Antibody replacements against a DUF2019 domain-containing protein

The target was a DUF2019 domain-containing protein from Bacteroidota.

Target sequence: MTDPIQEYIRLACEHGECILNGDSKKGNKIHKALMKSINQIRKGTSETREAFYQLLNHNNDSVKIWTSTALLATLEREAVLALETIAQNNKDIFSLTASGTLDCWNKGILTHILDWRQSETAD

Starting antibody Fv, numbered sequentially along each chain: VH: DVQLVESGGGLVQPGGSRKLSCSASGFTLSKYWMHWVRQAPEKGLEWVAYIQAVSGKKYYADTVKGRFTISRDDPKNTLFLQMTSLRSEDTAMYYCVRDDRIYSGVGLDFWGQGTTLTVSS VL: DIVMTQATSSVPVTPGESVSISCRSSKSLKNRLGNTLLYWFLQRPGQSPQLLIYRATNRFSGVPDRFSGSGSGTAFTLTISRLEAEDVGVYYCMQDLEDPYTFGAGTKLELK

Computed backbone of the complex, before any changes:
């Protein structure tokens, strides 16, 4: 049986590799799969959601960014801290992504980015 | 050496304004969450405000909301507290406090020596 | 707002003894990540506060091992073993689980 948390971690790590490799076609497919995965986790058991919260401490930067961005509205303090930690690591694409996410969040314009995490409008 | 030096206190009349400064050395102030905490004479500690490091988002105690503004000047490595509509209840020692949760996970780890504000008619 | 209660305002002490200081919170200080967000500070006479304990049980760097924190949920204790004269002052508990950060009223240790 596939653990939804382990599947999410696998997808987020693969997405991170696509960012590093510049493989936008594969990255876009994985992005869609990640949005579905997050929605499944949100609708899952409380045990599954608590396991997802713990991924804010994951050692992979792509997992941390995906998880913290998904949790900004729910666990703001913890998500901001995770993003600030990445933003201060210096000199890679993930630190720039984290900085940009925080800037958009502070300005109240992140709603366009958050819309990719909502259920499909056809629901 | 880490050092925080507050200044700008003194005597102010009710309804007046004052800007407190906190000069930081030995670390880059904008990389840390920074706080103001105050202590009325012979009283306990009261948190006043903080500013987050990267996001720059600001939070205030209800007792000062709308009257006080926390800010910083990153090139000068300096934290500020702009205070307006001062009341006698604002009389206190004001401390500049560093929060090292980003690097070590330890909040409120370094405190300045404070600057005294007295609001008296 | 989370209310932090230190029921005892003053404790007369003698060097060499062990003393415990209690703090209670109006709600659990455990966050969703499993951390207990309780802090202890000491303010010696004429000085600014200094951090002793973070996350309920961890000694801050440079704090002697005679200081120990314990407790969870809503009830917390700071214990000072083999108290020294320099340990006199006011001890504050604080929470940073939620904004606003809130402190207890303080417990003063005074030499007998």
């Amino acid at each position: 049986m596939t653990d939804p948390i382990q599947e999410y971690i696998r997808l987020a790590c693969e997405h991170g590799e696509c960012i590093l490799n510049g493989d936008s076609k594969k990255g876009n497919k994985i992005h869609k799969a990640l949005m579905k995965s997050i929605n499944q986790i949100r609708k899952g058991t409380s045990e599954t959601r608590e396991a997802f919260y713990q991924l804010l401490n994951h050692n992979n930067d792509s997992v941390k960014i995906w998880t913290s961005t998904a949790l900004l509205a729910t666990l703001e303090r913890e998500a901001v801290l995770a993003l600030e930690t990445i933003a201060q690591n210096n000199k890679d694409i993930f630190s720039l992504t984290a900085s940009g996410t925080l800037d958009c969040w502070n300005k109240g314009i992140l709603t366009h980015i958050l819309d990719w995490r909502q259920s499909e409008t056809a629901d | 050496d880490v050092q925080l030096v507050e200044s700008g206190g003194g005597l102010v009349q009710p309804g007046g304004s004052r800007k407190l400064s906190c000069s930081a050395s030995g670390f880059t102030l904008s990389k840390y969450w920074m706080h103001w905490v105050r202590q009325a004479p012979e009283k306990g500690l009261e948190w006043v405000a903080y500013i987050q490091a990267v996001s720059g988002k600001k939070y205030y105690a209800d007792t000062v909301k709308g009257r006080f503004t926390i800010s910083r000047d990153d090139p000068k490595n300096t934290l500020f507290l702009q205070m307006t509509s001062l009341r006698s209840e604002d009389t206190a020692m004001y401390y500049c406090v560093r929060d090292d949760r980003i690097y070590s996970g330890v909040g409120l780890d370094f405190w300045g020596q404070g600057t005294t504000l007295t609001v008296s008619s | 707002d989370i209310v932090m209660t230190q029921a005892t305002s003053s404790v007369p002490v003698t060097p060499g003894e062990s003393v415990s200081i209690s703090c209670r919170s109006s709600k659990s200080l455990k966050n969703r990540l499993g951390n207990t967000l309780l802090y202890w500070f000491l303010q010696r006479p004429g000085q600014s506060p200094q951090l002793l304990i973070y996350r309920a049980t961890n000694r801050f760097s440079g704090v002697p091992d005679r200081f120990s924190g314990s407790g969870s949920g809503t009830a917390f204790t700071l214990t000072i073993s083999r108290l020294e004269a320099e340990d006199v002052g006011v001890y504050y508990c604080m929470q940073d689980l939620e904004d606003p950060y809130t402190f207890g009223a303080g417990t003063k240790l005074e030499l007998k």

All structures and effects on binding were computed, and none was tested by experiment.

1. Light-chain L33Q, in CDR-L1, brought a large predicted loss against the starting design. The leucine had rested against target Y53, Q54 and E78, whereas the glutamine candidate could not be placed reliably on the target. The two side chains are similar in size, so the likely problem was putting a polar amide where nonpolar surface had been. Leucine stayed.

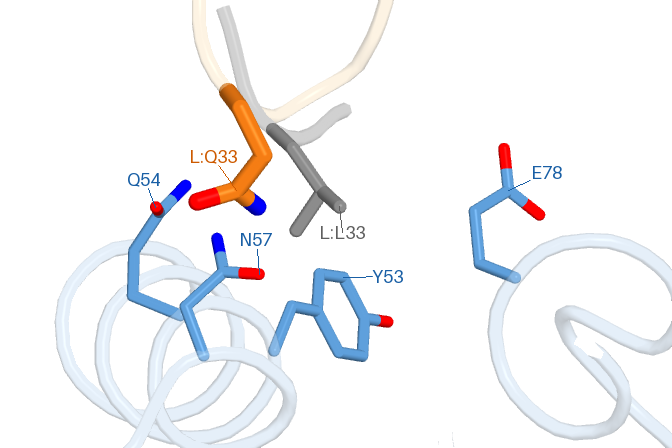
Light-chain L33Q, laid onto the earlier design's pose near target Y53, Q54, N57 and E78, with the old side chain gray, the new one orange and target residues blue. Only one of the repeated predictions is pictured each time, with dashes for its possible hydrogen bonds; only those that persist from model to model count as bonds in the text.

2. Heavy-chain Q52R, in CDR-H2, scored above the starting design and was carried forward. The glutamine had only grazed target V80 and E84, while the longer arginine settled against V80. Heavy-chain S55 also gained a hydrogen bond to target N106. These additions apparently outweighed the loss of the backbone hydrogen bonds linking heavy-chain V54 and S55 to target E84, and of the bond from heavy-chain Y59 to target E76.

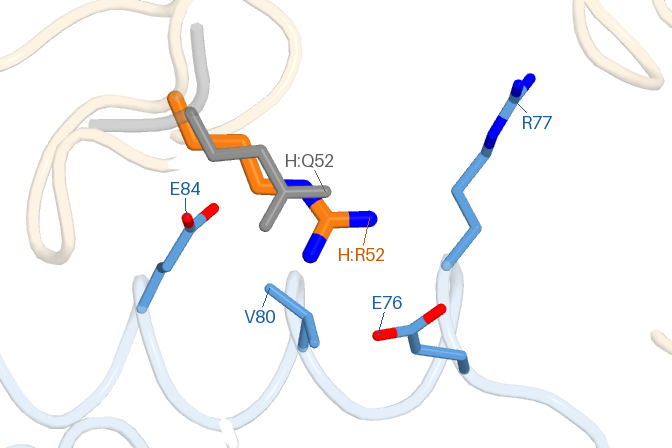
Heavy-chain Q52R with target E76, R77, V80 and E84.

3. Next door, heavy-chain A53T produced a large predicted gain and became the best design so far. Alanine had scarcely reached target E84 and Q88, but threonine packed against the first and hydrogen-bonded to the second. Its methyl and hydroxyl groups probably suited a small space with polar edges. Heavy-chain W33 picked up target L81, and heavy-chain I102 shifted from L81 to target T85. Heavy-chain V54 lost its packing against target Q88, and light-chain L97 its backbone hydrogen bond to target R77.

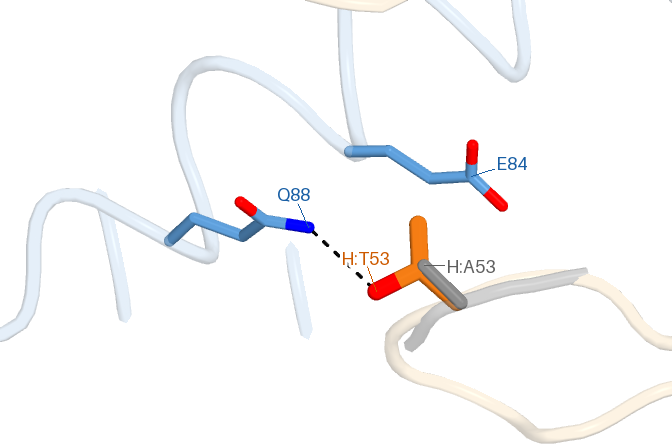
Heavy-chain A53T with target E84 and Q88.

4. Heavy-chain R52K scored far below the best design so far. By this stage the arginine formed a salt bridge with target E76 as well as lying against V80, despite the nearby positive charge of target R77. The lysine candidate had no dependable binding arrangement and was dropped. Since lysine is also positive, arginine's reach and broad guanidinium group seemed to matter beyond its charge.

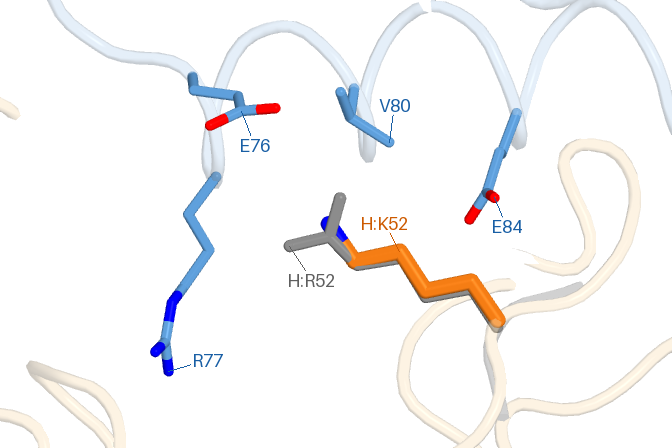
Heavy-chain R52K with target E76, R77, V80 and E84.

5. Light-chain R32G, in CDR-L1, gave a predicted gain and was kept. The arginine had packed against target Y53, L75 and E120 and formed a salt bridge with E120, while glycine merely brushed Y53 and L75. Elsewhere, heavy-chain V54 regained its packing against target Q88. The local contacts did not explain the improvement, although removing a bulky side chain may have let the loop sit more comfortably.

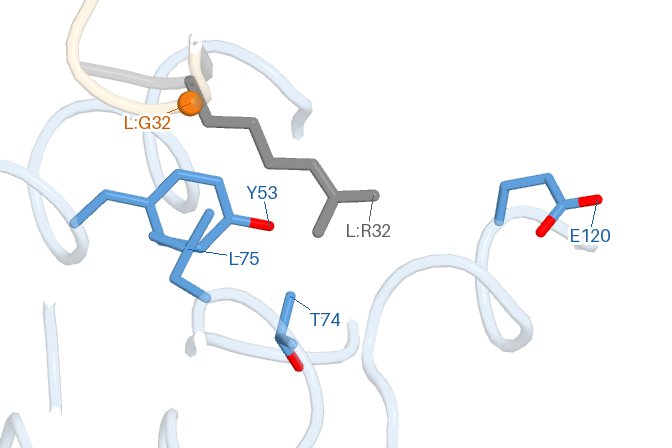
Light-chain R32G with target Y53, T74, L75 and E120.

6. Heavy-chain R52K, tried again with the light-chain glycine in place, was once more a large predicted loss. Arginine had retained its salt bridge to target E76 and its packing against V80, and lysine again left the position of the antibody uncertain. The preference for arginine therefore held in both backgrounds.

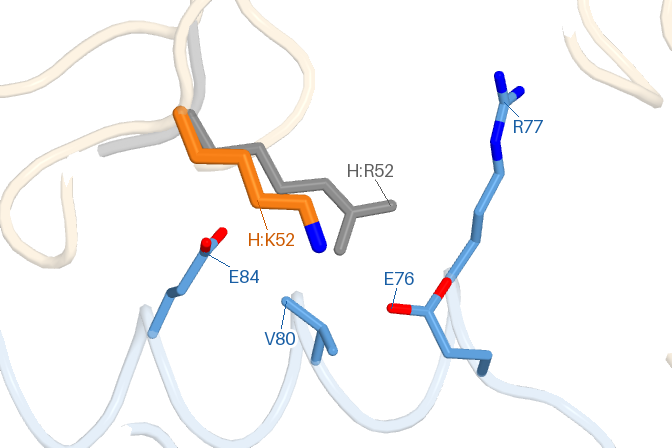
Heavy-chain R52K, laid onto the earlier design's pose, with target E76, R77, V80 and E84.

7. Heavy-chain K31R, in CDR-H1, scored about level with the best design so far. Both residues packed against target Q88 and made a backbone hydrogen bond to it, and arginine added a further hydrogen bond there. Such a bond can be worth little when it only replaces one to water, which may have been the case here. Lysine was retained.

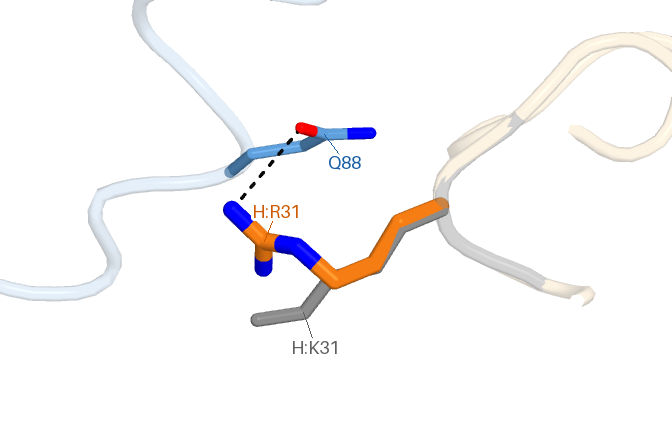
Heavy-chain K31R with target Q88.

8. Heavy-chain R101I, in CDR-H3, left the prediction essentially unchanged and was not adopted. Isoleucine preserved the packing against target L81 and removed a positive charge close to target R77. Around it, heavy-chain W33 traded packing against target E84 for R77, heavy-chain V54 traded target Q88 for S99, and heavy-chain T53 went from packing against E84 to hydrogen-bonding with it. Either the repulsion had cost little, or these shifts offset the relief.

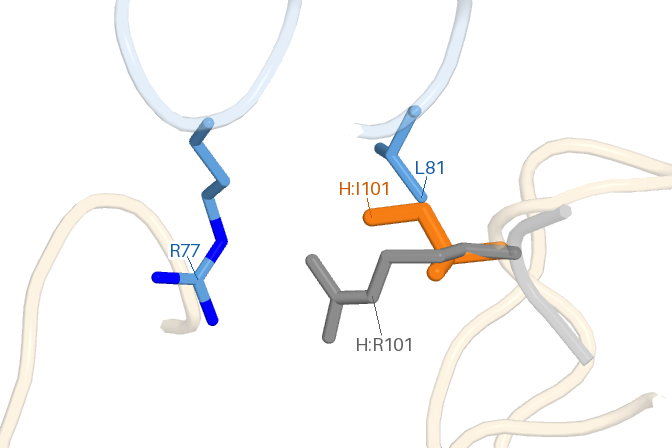
Heavy-chain R101I with target R77 and L81.

9. Light-chain T57S, in CDR-L2, brought neither a predicted gain nor a loss. Neither residue made a consistent contact with the target, so removing the methyl group presumably had little to affect. Threonine remained.

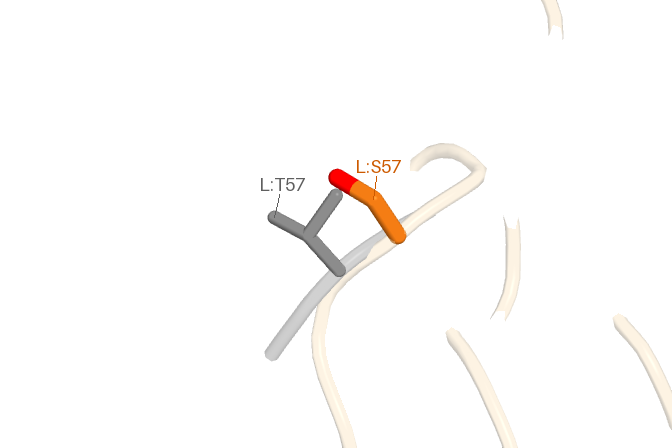
Light-chain T57S, with no target residue close enough to be drawn.

10. The candidate with heavy-chain V106T, in CDR-H3, scored on a par with the best design so far and was set aside. This position had no lasting contact with the target before or after. Light-chain N31 gained packing against target E78 and light-chain Y101 lost it against target R77, with no evident net effect.

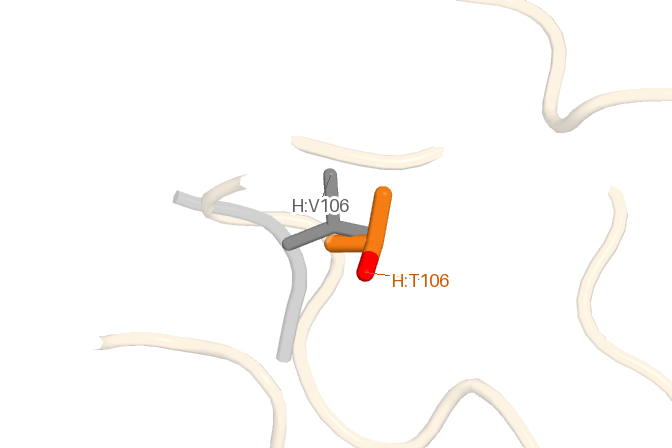
Heavy-chain V106T, with no target residue near enough to be shown.

11. Light-chain L33W caused a large predicted loss. Leucine had fitted against target Y53, Q54 and E78, now with a backbone hydrogen bond to Q54, and the tryptophan candidate yielded no trustworthy model of the complex. The rigid indole was probably too bulky. Taken with the glutamine result, this suggested that the site was selective for both size and nonpolar character.

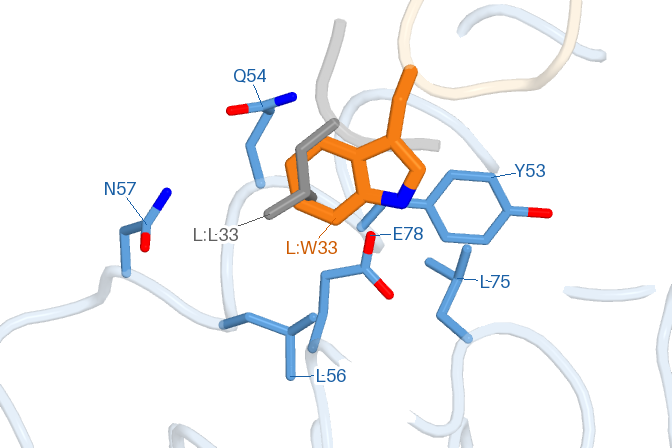
Light-chain L33W with target Y53, Q54, L56, N57, L75 and E78.

12. Heavy-chain R101T made no appreciable predicted difference, so arginine stayed. Like isoleucine, threonine kept the contact with target L81 and removed the charge beside target R77, this time without shifting other contacts. That made a weak repulsion the simpler reading of both candidates.

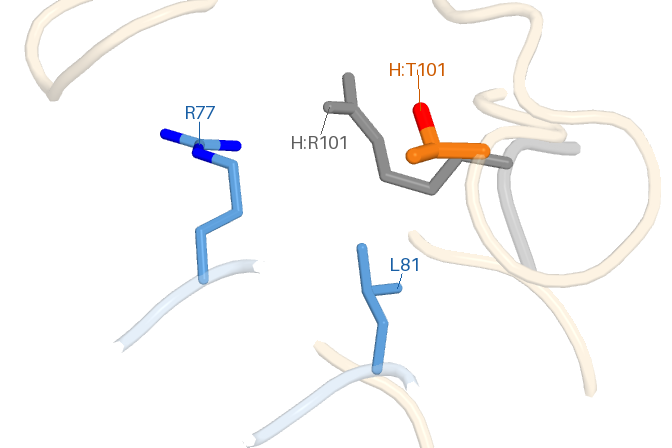
Heavy-chain R101T with target R77 and L81.

13. Light-chain L33M scored about even with the best design so far and was not carried forward. Methionine reproduced leucine's packing against target Y53, Q54 and E78, kept the backbone hydrogen bond to Q54, and also reached target L56. A flexible, nonpolar side chain of similar size thus seemed acceptable where glutamine and tryptophan had not been, though the added contact brought no clear benefit.

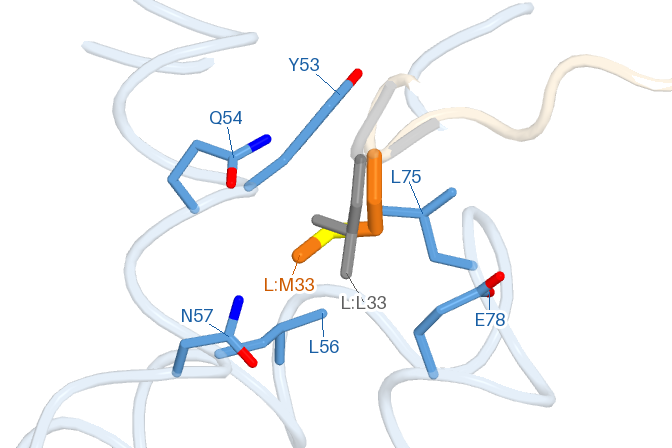
Light-chain L33M with target Y53, Q54, L56, N57, L75 and E78.

14. Light-chain G32K led to a predicted loss, and glycine was retained. Lysine restored packing against target Y53 and L75, which glycine only skimmed, but heavy-chain V54 lost its packing against target Q88. This mirrored the earlier arginine. A long, positive side chain here may have shifted the seating of the whole antibody, although the effects of length and charge could not be separated.

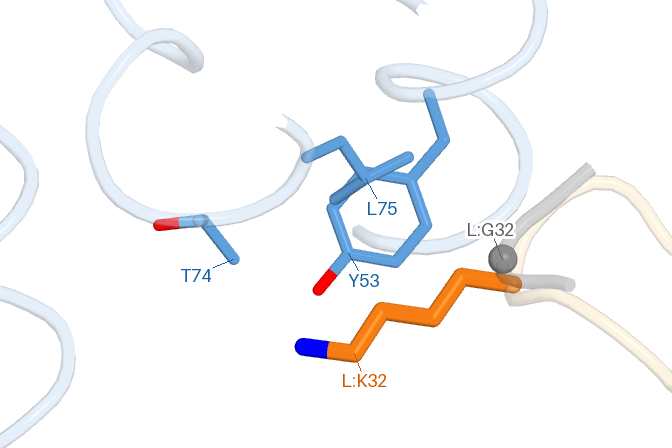
Light-chain G32K with target Y53, T74 and L75.

15. With heavy-chain I102Y, in CDR-H3, the candidate scored below the best design so far. Isoleucine had lain against target E84 and T85, whereas tyrosine packed against L81 and E84 and hydrogen-bonded to E84 and Q88. Meanwhile, heavy-chain K31 lost its backbone hydrogen bond to target Q88, and heavy-chain W33 and T53 both lost packing against target E84. The larger ring apparently made its contacts at its neighbors' expense, and isoleucine stayed.

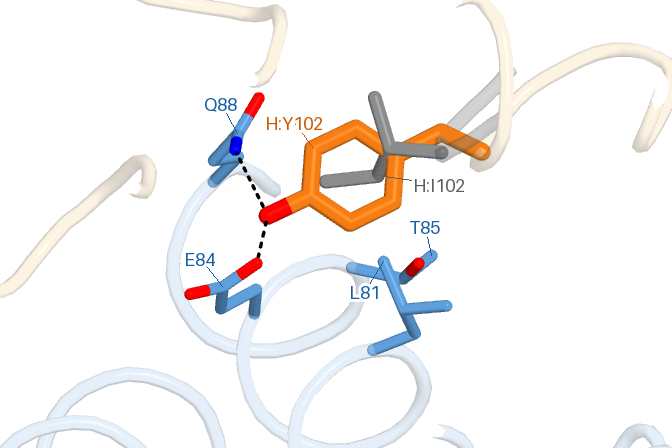
Heavy-chain I102Y with target L81, E84, T85 and Q88.

16. Heavy-chain K31S came out as a predicted loss and was discarded. Serine hardly reached target Q88, losing both the packing and the backbone hydrogen bond that lysine had made. Since arginine had preserved both, a long side chain probably helped hold this part of the loop against the target.

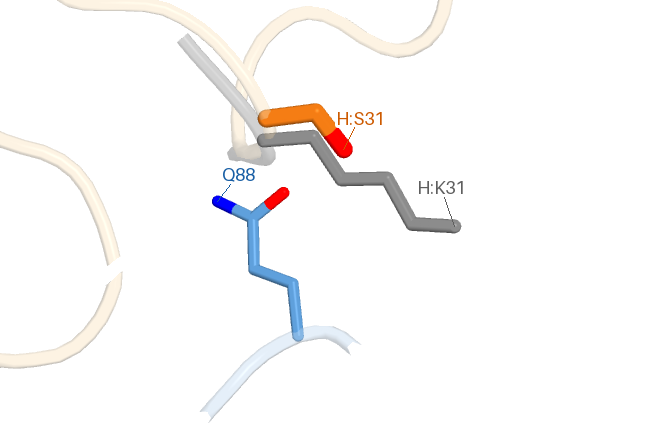
Heavy-chain K31S with target Q88.

The best design overall was candidate 5, which combined heavy-chain Q52R and A53T with light-chain R32G. It scored far above the starting design, and its interface was modeled with confidence.

Final sequences: VH: DVQLVESGGGLVQPGGSRKLSCSASGFTLSKYWMHWVRQAPEKGLEWVAYIRTVSGKKYYADTVKGRFTISRDDPKNTLFLQMTSLRSEDTAMYYCVRDDRIYSGVGLDFWGQGTTLTVSS VL: DIVMTQATSSVPVTPGESVSISCRSSKSLKNGLGNTLLYWFLQRPGQSPQLLIYRATNRFSGVPDRFSGSGSGTAFTLTISRLEAEDVGVYYCMQDLEDPYTFGAGTKLELK

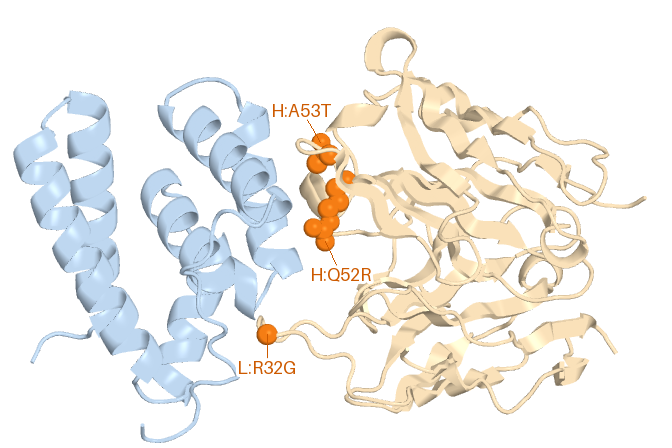
The whole final complex, with the target pale blue, the binder pale orange and the side chains that differ from the start as orange spheres.

The predictions favored a binder that covered the helical stretch from target E76 to Q88 with closely fitting packing and polar contacts. The clearest preferences were for arginine at heavy-chain 52, reaching target E76 and V80, and threonine at heavy-chain 53, meeting target E84 and Q88. They also favored a long side chain, lysine or arginine, at heavy-chain 31 against target Q88, and isoleucine over tyrosine at heavy-chain 102. Near target Y53, the preferred pairing was glycine at light-chain 32 with a medium-sized nonpolar residue, leucine or methionine, at light-chain 33.

Other parts of the modeled interface were never varied, so their preferences remained unknown. These included heavy-chain W33 against target L81 and E84, heavy-chain V54 against target E84, A87, Q88 and L102, and light-chain D96, D99 and Y101 around target R77. Heavy-chain 101 accepted arginine, isoleucine or threonine, each touching target L81.

The predictions disfavored lysine at heavy-chain 52, serine at heavy-chain 31, a polar amide or bulky ring at light-chain 33, and long positive residues at light-chain 32. They also argued against adding contacts at one position when the price was established contacts with target E84 and Q88 and little was gained elsewhere.